The binder covered a mixed stretch of surface on small ribosomal subunit protein uS8 from the Patescibacteria group, where helices, short strands and loops bring nonpolar side chains together with several basic ones.

Target sequence: MKACFPELKNHLGNMNPIANMFTRIANASRARHESVSVPYSKFKMEIIKLLQDKKYLTESARRGKKNKRTIEVGLRYEQDAPVIHGIKMISKQSQRIYGGWQELKSFRSSRGMVIVSTSKGLLSAKDAEKEKVGGEIIARIW

The starting design was a three-helix minibinder of 65 residues: GVDYPALLRRFLRVARYGTPADRERFYDILSDVEFDLGFSSRRRDRRIQRRIQAMLRRLERLAAQ

Here is the predicted structure of the unmutated complex.
């Protein structure tokens, strides 16, 4: 009957590894680190590559003994400030948010980028609209 | 603490009945838990970490077939 059972059940059932990754990135950027380590997954690597391509991050590399189960994520700074100023999750474990390509305009922002998971891979909302694909709206970064 | 029996029950269900997407989502969860356990010096947590590493290897093999 201890709180750890409800806390653990909530932790496992409502865990969001992508939100955890973004929290680690944000914390390390505020601390002015050159990089941060996160546990590897295929989906995380896709997000990191997109952010690298869009110049929010520097180079990344898989690290770790044997199976290389971590990613070392390079953090980007310009004029002594982090390039990533903020991150907000849009889809959550409790509620996934989807949109067709025509609906992506309402999620776009002049400030930053919105990440969409589509059938053509992970794209910015701007690029997903150009490709006329929709999908799950993951997060906004600015 | 990690509730290992609950984690094991979910792993067995996902490995036997899960779609590839179910397995990828659970892989993300296990990878986070394994990573966090790596910072603990407790003997119990090291034992659980090793068991989770075995689960990760099993999911990796399933994804490769």
């Amino acid at each position: 009957m201890k709180a750890c059972f409800p806390e653990l059940k909530n932790h496992l059932g409502n865990m969001n590894p992508i939100a955890n990754m973004f929290t680690r990135i944000a914390n390390a950027s505020r601390a002015r680190h050159e990089s941060v380590s996160v546990p590897y997954s295929k989906f995380k690597m896709e997000i990191i590559k997109l952010l690298q391509d869009k110049k929010y991050l520097t180079e990344s590399a898989r690290r770790g003994k044997k199976n290389k189960r971590t990613i070392e994520v390079g953090l980007r700074y310009e004029q002594d400030a982090p390039v990533i100023h903020g991150i907000k999750m849009i889809s959550k474990q409790s509620q996934r948010i989807y949109g067709g390509w025509q609906e992506l305009k309402s999620f776009r922002s002049s400030r930053g980028m919105v990440i969409v998971s589509t059938s053509k891979g992970l794209l910015s909302a701007k690029d997903a609209e150009k490709e006329k694909v929709g999908g799950e709206i993951i997060a906004r970064i600015w | 603490g990690v509730d290992y029996p609950a984690l094991l029950r979910r792993f067995l269900r996902v490995a036997r009945y899960g779609t590839p997407a179910d397995r990828e989502r659970f892989y993300d969860i296990l990878s986070d838990v394994e990573f966090d356990l790596g910072f603990s010096s407790r003997r119990r947590d090291r034992r659980i970490q090793r068991r989770i590493q075995a689960m990760l290897r099993r999911l990796e093999r399933l994804a490769a077939q």

All structures and effects on binding described here were computed predictions, not measurements.

At the outset, binder helix 2 supplied most of the interface. Its Y27, D28 and S31 lay along target Y40 and S41, its D32 and D36 paired with target K44 and R24, and its F35 rested against the strand around target V38. From helix 3, L56, R57 and E60 gathered around target R69, while L7 in helix 1 touched target L12. Each step was made on the best design so far, which I call the template.

The D3→M variant was built from the starting design and was predicted to bind about equally well. D3, in the binder's N-terminal loop, had no lasting contact with the target. Methionine reached target L8, but the pose shifted and binder Y27 came away from target S41, so the gain and the loss may have cancelled. The template stayed as it was.

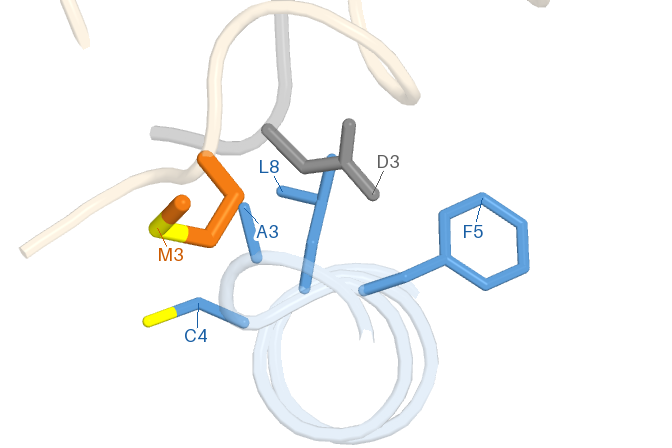
Binder D3→M, with the old side chain in gray, the new one in orange, and target A3, C4, F5 and L8 in blue. Only one of the repeated predictions is pictured each time, with dashes for its possible hydrogen bonds; the text goes by what most predictions agree on, which may be fewer bonds.

Introducing E60→D sharply lowered the predicted affinity. In helix 3, E60 had formed a salt bridge with target R69; with aspartate there, the binder could not be placed with confidence. Aspartate keeps the charge but is a methylene shorter, which suggests that the reach of the carboxylate mattered. Glutamate was retained.

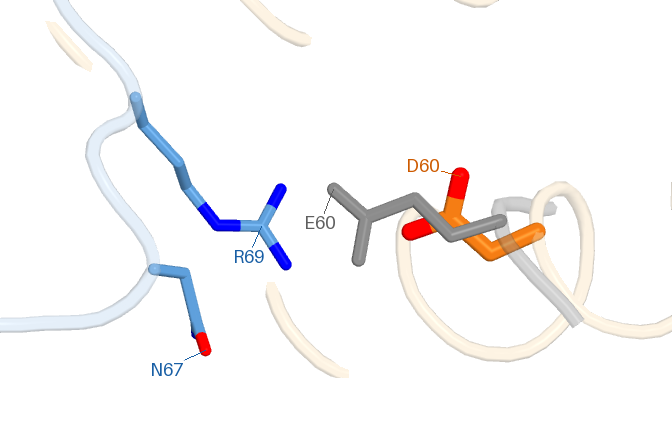
Binder E60→D beside target N67 and R69.

With D3→Y + R10→E, modelled binding improved. Y3 settled against target H11, where the aspartate had found no steady partner. In helix 1, R10 had only grazed target L12, whereas E10 lay against target F5, E7 and L8 and hydrogen-bonded to the E7 backbone. The pose shifted, so that binder R9 gained a salt bridge with target E7, binder L7 moved from target L12 to L8, and binder V33 left target M15. A fuller grip on the target's N-terminal segment probably explains the gain, though neither mutation can be credited alone. Both entered the template.

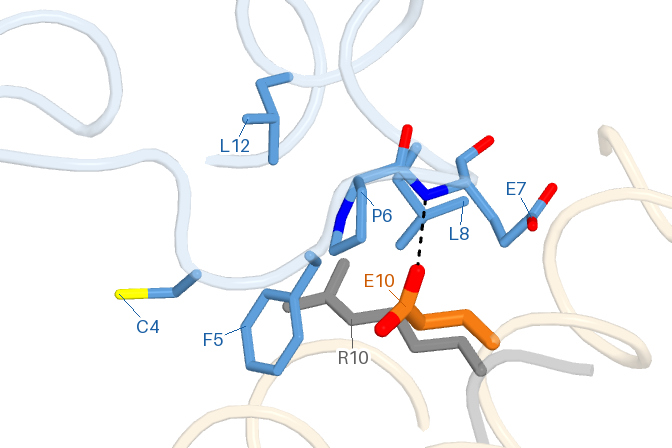
Binder R10→E among target C4, F5, P6, E7, L8 and L12.

The Y27→F + F35→I variant, built on that new template, was a far weaker binder in the prediction and had no reliable pose. In helix 2, Y27 had only skimmed target Y40, S41 and R69, but F35 had nestled among target R24, S37, V38, P39 and T70. A shorter, branched isoleucine may cover that patch poorly, although the loss of the tyrosine hydroxyl could also have contributed. The pair was dropped.

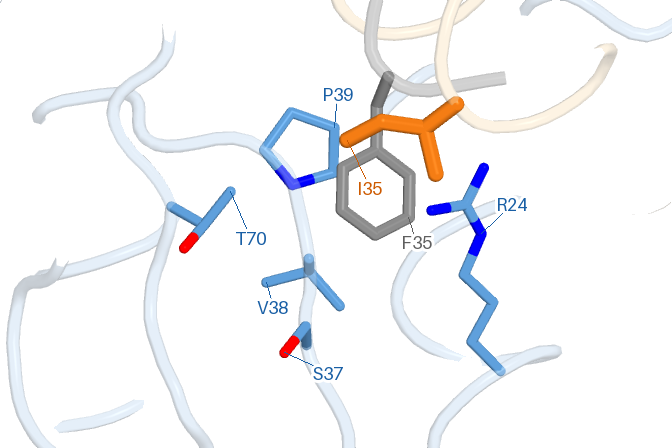
Binder F35→I with target R24, S37, V38, P39 and T70.

Introducing D32→M + L56→R greatly reduced the expected affinity and left the binder's position uncertain. D32 in helix 2 had touched target P17, hydrogen-bonded to N20 and paired with K44, while L56 in helix 3 had leaned on target R69. Methionine cannot replace those polar interactions, and arginine would put a positive charge next to another. Either could account for the result, and neither was kept.

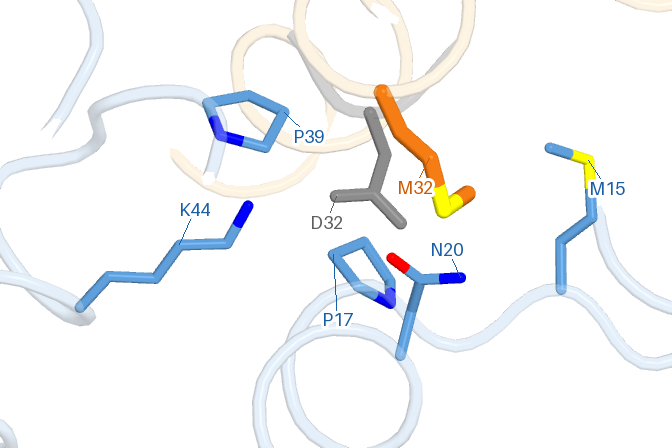
Binder D32→M near target M15, P17, N20, P39 and K44.

Predicted binding was impaired in the R9→Q variant. Glutamine at this helix 1 position touched target F5 but gave up the salt bridge to target E7. As the pose moved, binder L7 lost target L8, and binder E10 lost both its contact with target F5 and its hydrogen bond to the E7 backbone. The charge pair seems to have helped hold helix 1 in register, and R9 stayed.

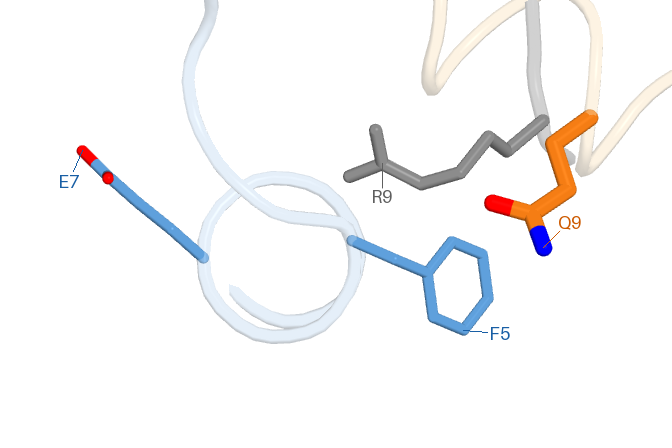
Binder R9→Q next to target F5 and E7.

The S31→D variant was computed to be a much weaker binder than the template and was set aside. S31 in helix 2 had hydrogen-bonded to the backbone of target Y40, and no trustworthy arrangement emerged for its replacement. Serine is small and can donate a hydrogen bond; a larger, charged carboxylate that only accepts them was probably a poor fit so close to the target's main chain.

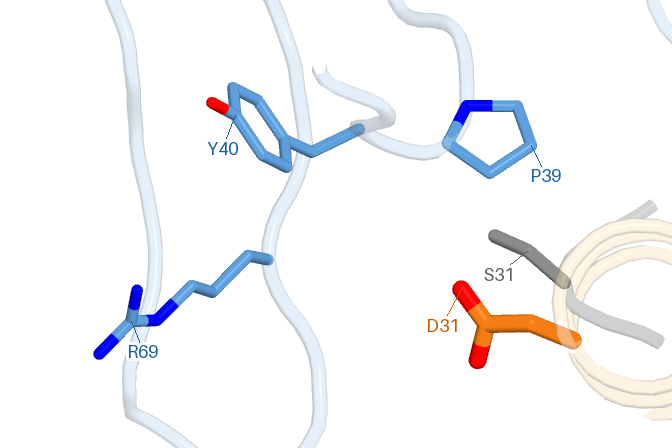
Binder S31→D with target P39, Y40 and R69.

Introducing F26→Y lowered the modelled affinity. In the template, F26 of helix 2 sat against target F5 and L8, but tyrosine made no consistent contact. The binder shifted, bringing its A6 to target L8 and its V33 to target M15 while separating its R9 from target E7 and its E10 from target F5. I would infer that the added hydroxyl was unwelcome in this nonpolar spot. The template kept phenylalanine.

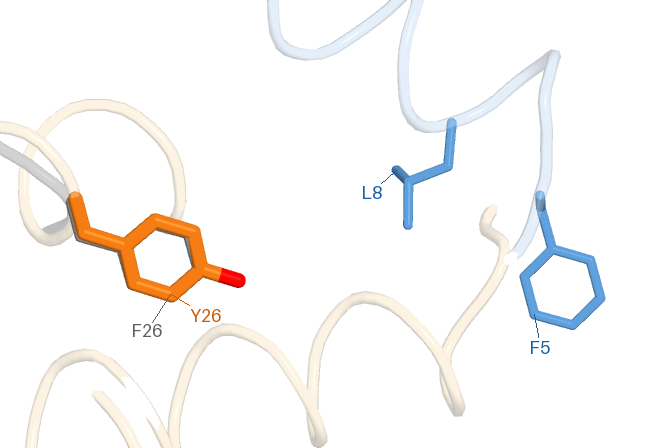
Binder F26→Y beside target F5 and L8.

For the E24→D variant, predicted binding improved. Both acids formed a salt bridge from helix 2 to target K42, and the only new contact lay elsewhere, between binder A6 and target H11. A shorter side chain might hold the same pairing with less loss of flexibility, but the contacts do not really explain the gain. D24 was carried forward.

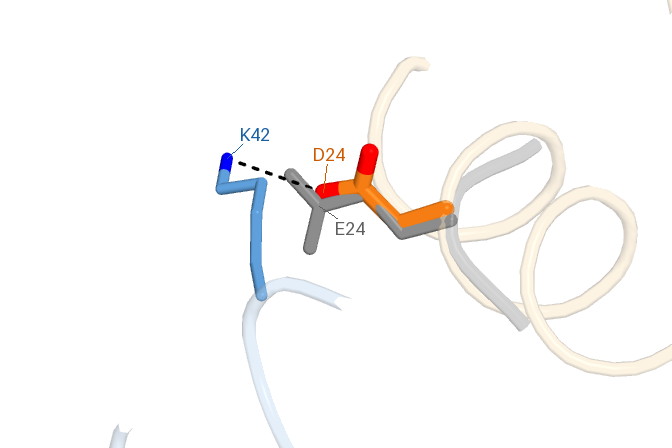
Binder E24→D with target K42.

The E60→L variant was built from the updated template and was predicted to bind far more weakly. E60 had been hydrogen-bonding to target N67 and resting against it, as well as pairing with target R69. Leucine offers neither a charge nor a hydrogen-bonding group, which may be why no dependable pose was found. The mutation was discarded.

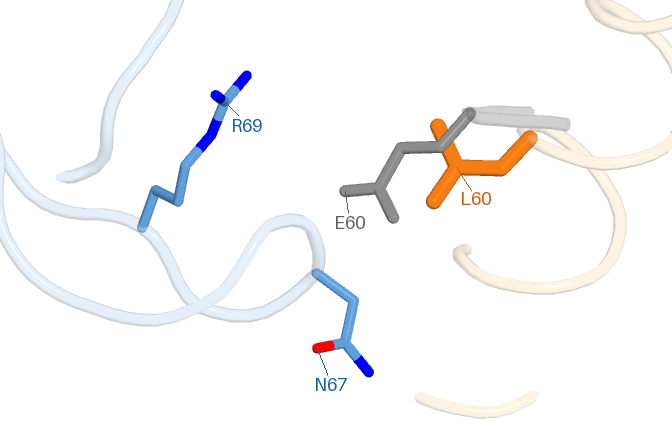
Binder E60→L near target N67 and R69.

Introducing V33→W reduced the computed affinity. V33 in helix 2 had only brushed target M15, and tryptophan reached both M15 and target L8, while binder A6 lost touch with target H11. The bulky ring may have gained its local packing at the expense of how helix 1 sat. Valine remained in the template.

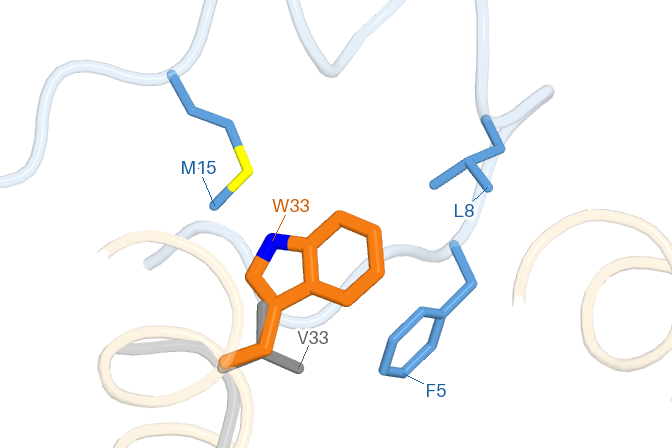
Binder V33→W among target F5, L8 and M15.

Modelled binding was essentially unchanged by R9→K. Lysine lay against target E7 and formed a salt bridge with it, just as arginine had. Set beside the glutamine result, this suggests that the position needed a positive charge more than the particular shape of a guanidinium group. With no clear gain, the template kept R9.

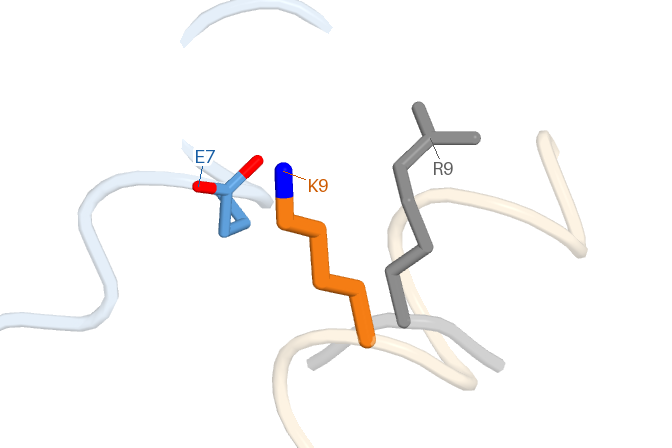
Binder R9→K beside target E7.

The D36→H variant came out as a weaker predicted binder than the template. D36 in helix 2 had made a salt bridge with target R24, whereas histidine found no stable partner. Elsewhere, binder Y3 picked up target M15 and binder A6 lost target H11. Histidine is mostly neutral at physiological pH, so the missing charge pair is the likely cause. It was not taken forward.

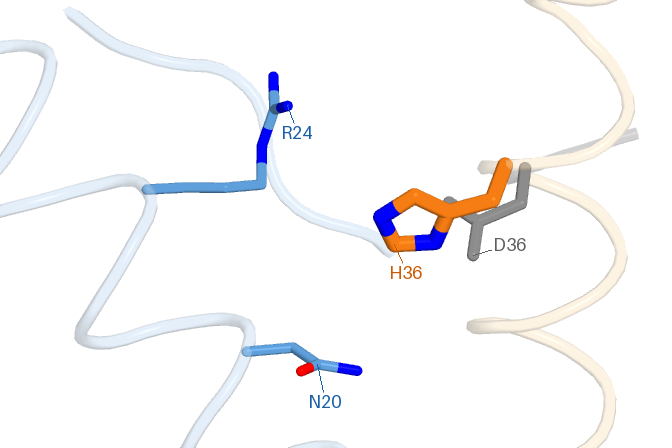
Binder D36→H with target N20 and R24.

Introducing E60→W cut the expected affinity severely, and the complex could no longer be modelled with confidence. The glutamate had engaged target N67 and R69. An indole can stack against arginine, but that possibility apparently did not make up for removing the acid, and the template was left alone.

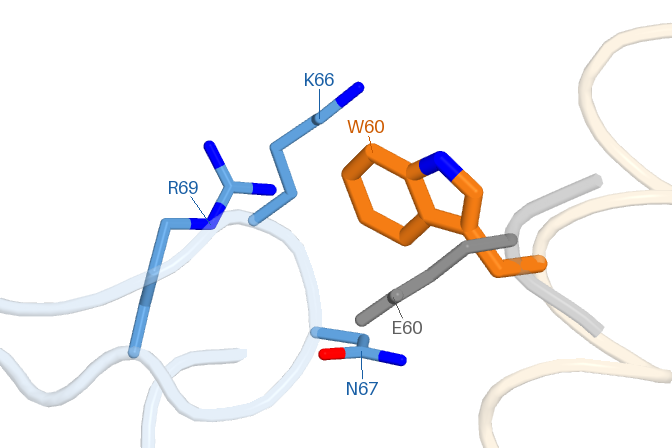
Binder E60→W near target K66, N67 and R69.

In the R57→D variant, computed binding was improved. R57 in helix 3 had hovered at the edge of target R69, a like charge, and aspartate formed a salt bridge with it instead. Binder Y27 also regained its packing against target S41. Turning a probable repulsion into an attraction is the simplest reading, with R69 now paired to both D57 and E60 of the binder. This variant became the template.

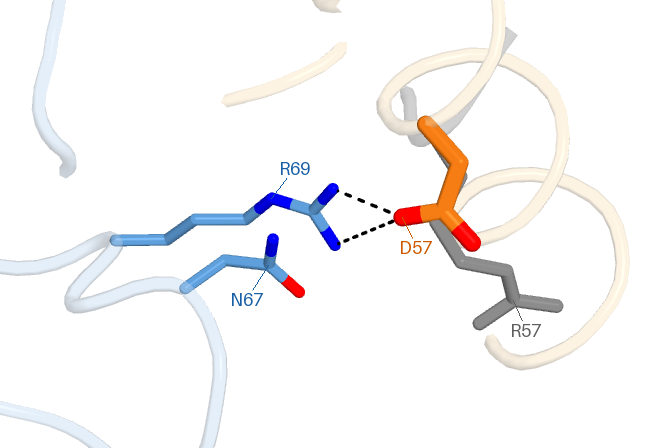
Binder R57→D beside target N67 and R69.

The E60→Y variant, made on that background, was predicted to be a far weaker binder and was rejected. E60 had still supplied a hydrogen bond to target N67 and a salt bridge to R69, and tyrosine gave no well-defined binding mode. It seems that neither a phenolic hydroxyl nor the new acid at binder position 57 could stand in for this glutamate.

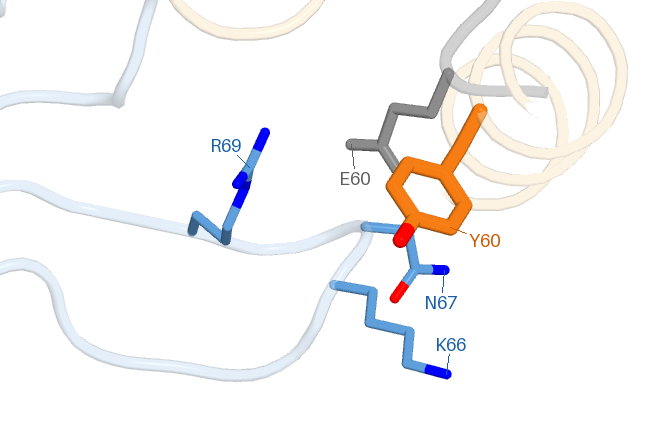
Binder E60→Y with target K66, N67 and R69.

Introducing F35→E lowered the predicted affinity by a wide margin, with no convincing placement of the binder. The phenyl ring had covered target R24, S37, V38, P39 and T70. Although glutamate could in principle pair with R24, it would remove a broad nonpolar face and bring a charge against V38 and P39, probably at a high cost in desolvation. F35 was retained.

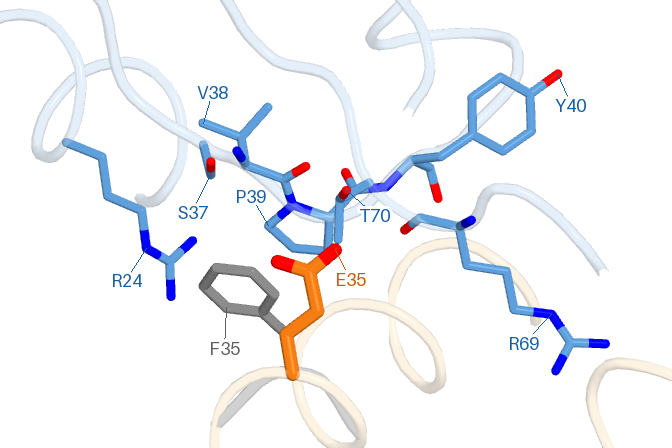
Binder F35→E, laid onto the earlier design's pose, with target R24, S37, V38, P39 and T70 among the residues drawn.

With E10→R + D28→Y, modelled binding was badly impaired and the pose became unreliable. Binder E10 had lain against target F5, E7 and L8 and bonded to the E7 backbone. D28 in helix 2 had touched target P17, hydrogen-bonded to S41 and paired with K44. The first mutation restored the starting residue, and the second put a large neutral ring in place of a compact acid. Both could plausibly have hurt, but this step did not separate them, and neither was adopted.

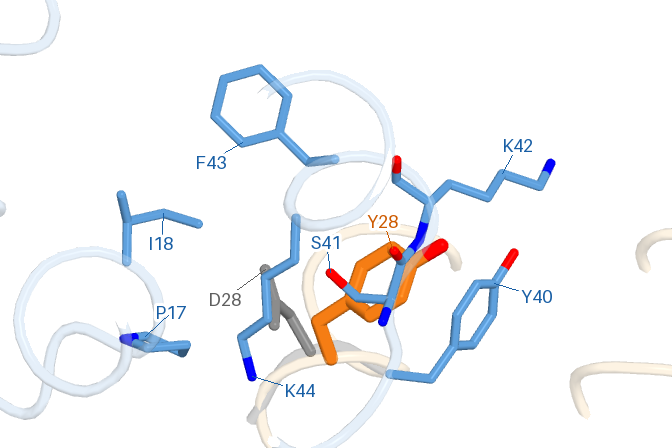
Binder D28→Y, laid onto the earlier design's pose, near target P17, I18 and Y40 through K44.

The R25→E variant was predicted to be neither appreciably stronger nor weaker than the template. R25 in helix 2 had rested on target C4 and F5. Glutamate kept F5, reached target M1, K2 and A3, hydrogen-bonded to the backbone of the latter two, and formed a salt bridge with target R96. These additions do not explain the flat result, though contacts with a potentially mobile chain end may be worth little. The template kept R25.

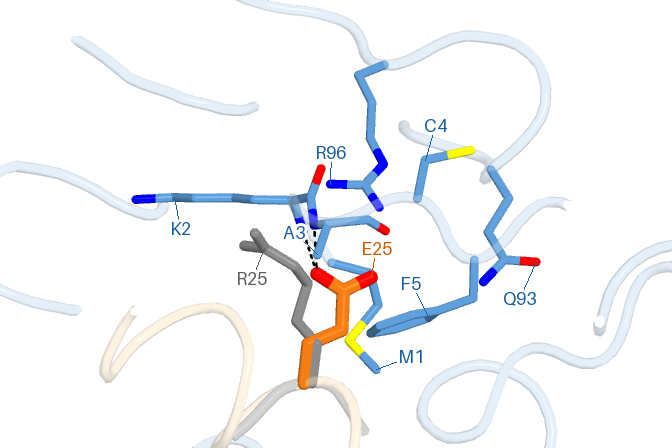
Binder R25→E with target M1 through F5, Q93 and R96.

The best design therefore carried D3→Y + R10→E + E24→D + R57→D. It was predicted to bind far better than the starting design, with a confidently modelled interface.

Final sequence: GVYYPALLREFLRVARYGTPADRDRFYDILSDVEFDLGFSSRRRDRRIQRRIQAMLDRLERLAAQ

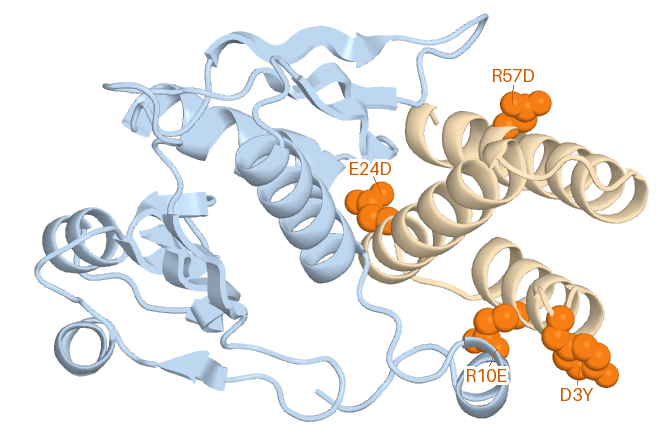
The whole final complex, with the target in pale blue, the binder in pale orange, and the side chains that differ from the start as orange spheres.

Taken together, the predictions favored a binder that met this target's basic residues with acids and its nonpolar patches with phenyl rings. Helix 2 carried the center of the interface, with D24 facing target K42, D28 and D32 facing K44, and D36 facing R24, although D28 and D32 were only ever changed alongside other mutations. The same helix did best with phenylalanine at 35 over target V38 and P39, phenylalanine at 26 against target F5 and L8, and a small hydrogen-bonding serine at 31 beside the target Y40 backbone.

On helix 3, the predictions favored acids around target R69: aspartate at 57 and specifically glutamate at 60, where a shorter acid, leucine and both aromatic replacements all fared far worse. Toward the target's N-terminus, they favored arginine or lysine at binder position 9 for target E7, along with binder Y3 and E10 as a pair.

The changes to avoid were removing the charge at binder positions 9, 36 or 60, adding an acid at 31 or 35, adding a hydroxyl at 26, placing a bulky tryptophan at 33, and leaving a positive charge at 57 beside target R69. Extra contacts alone, as at positions 25 and 33, did not improve predicted binding; matching the charge, length and polarity of each side chain to its site appeared to matter more.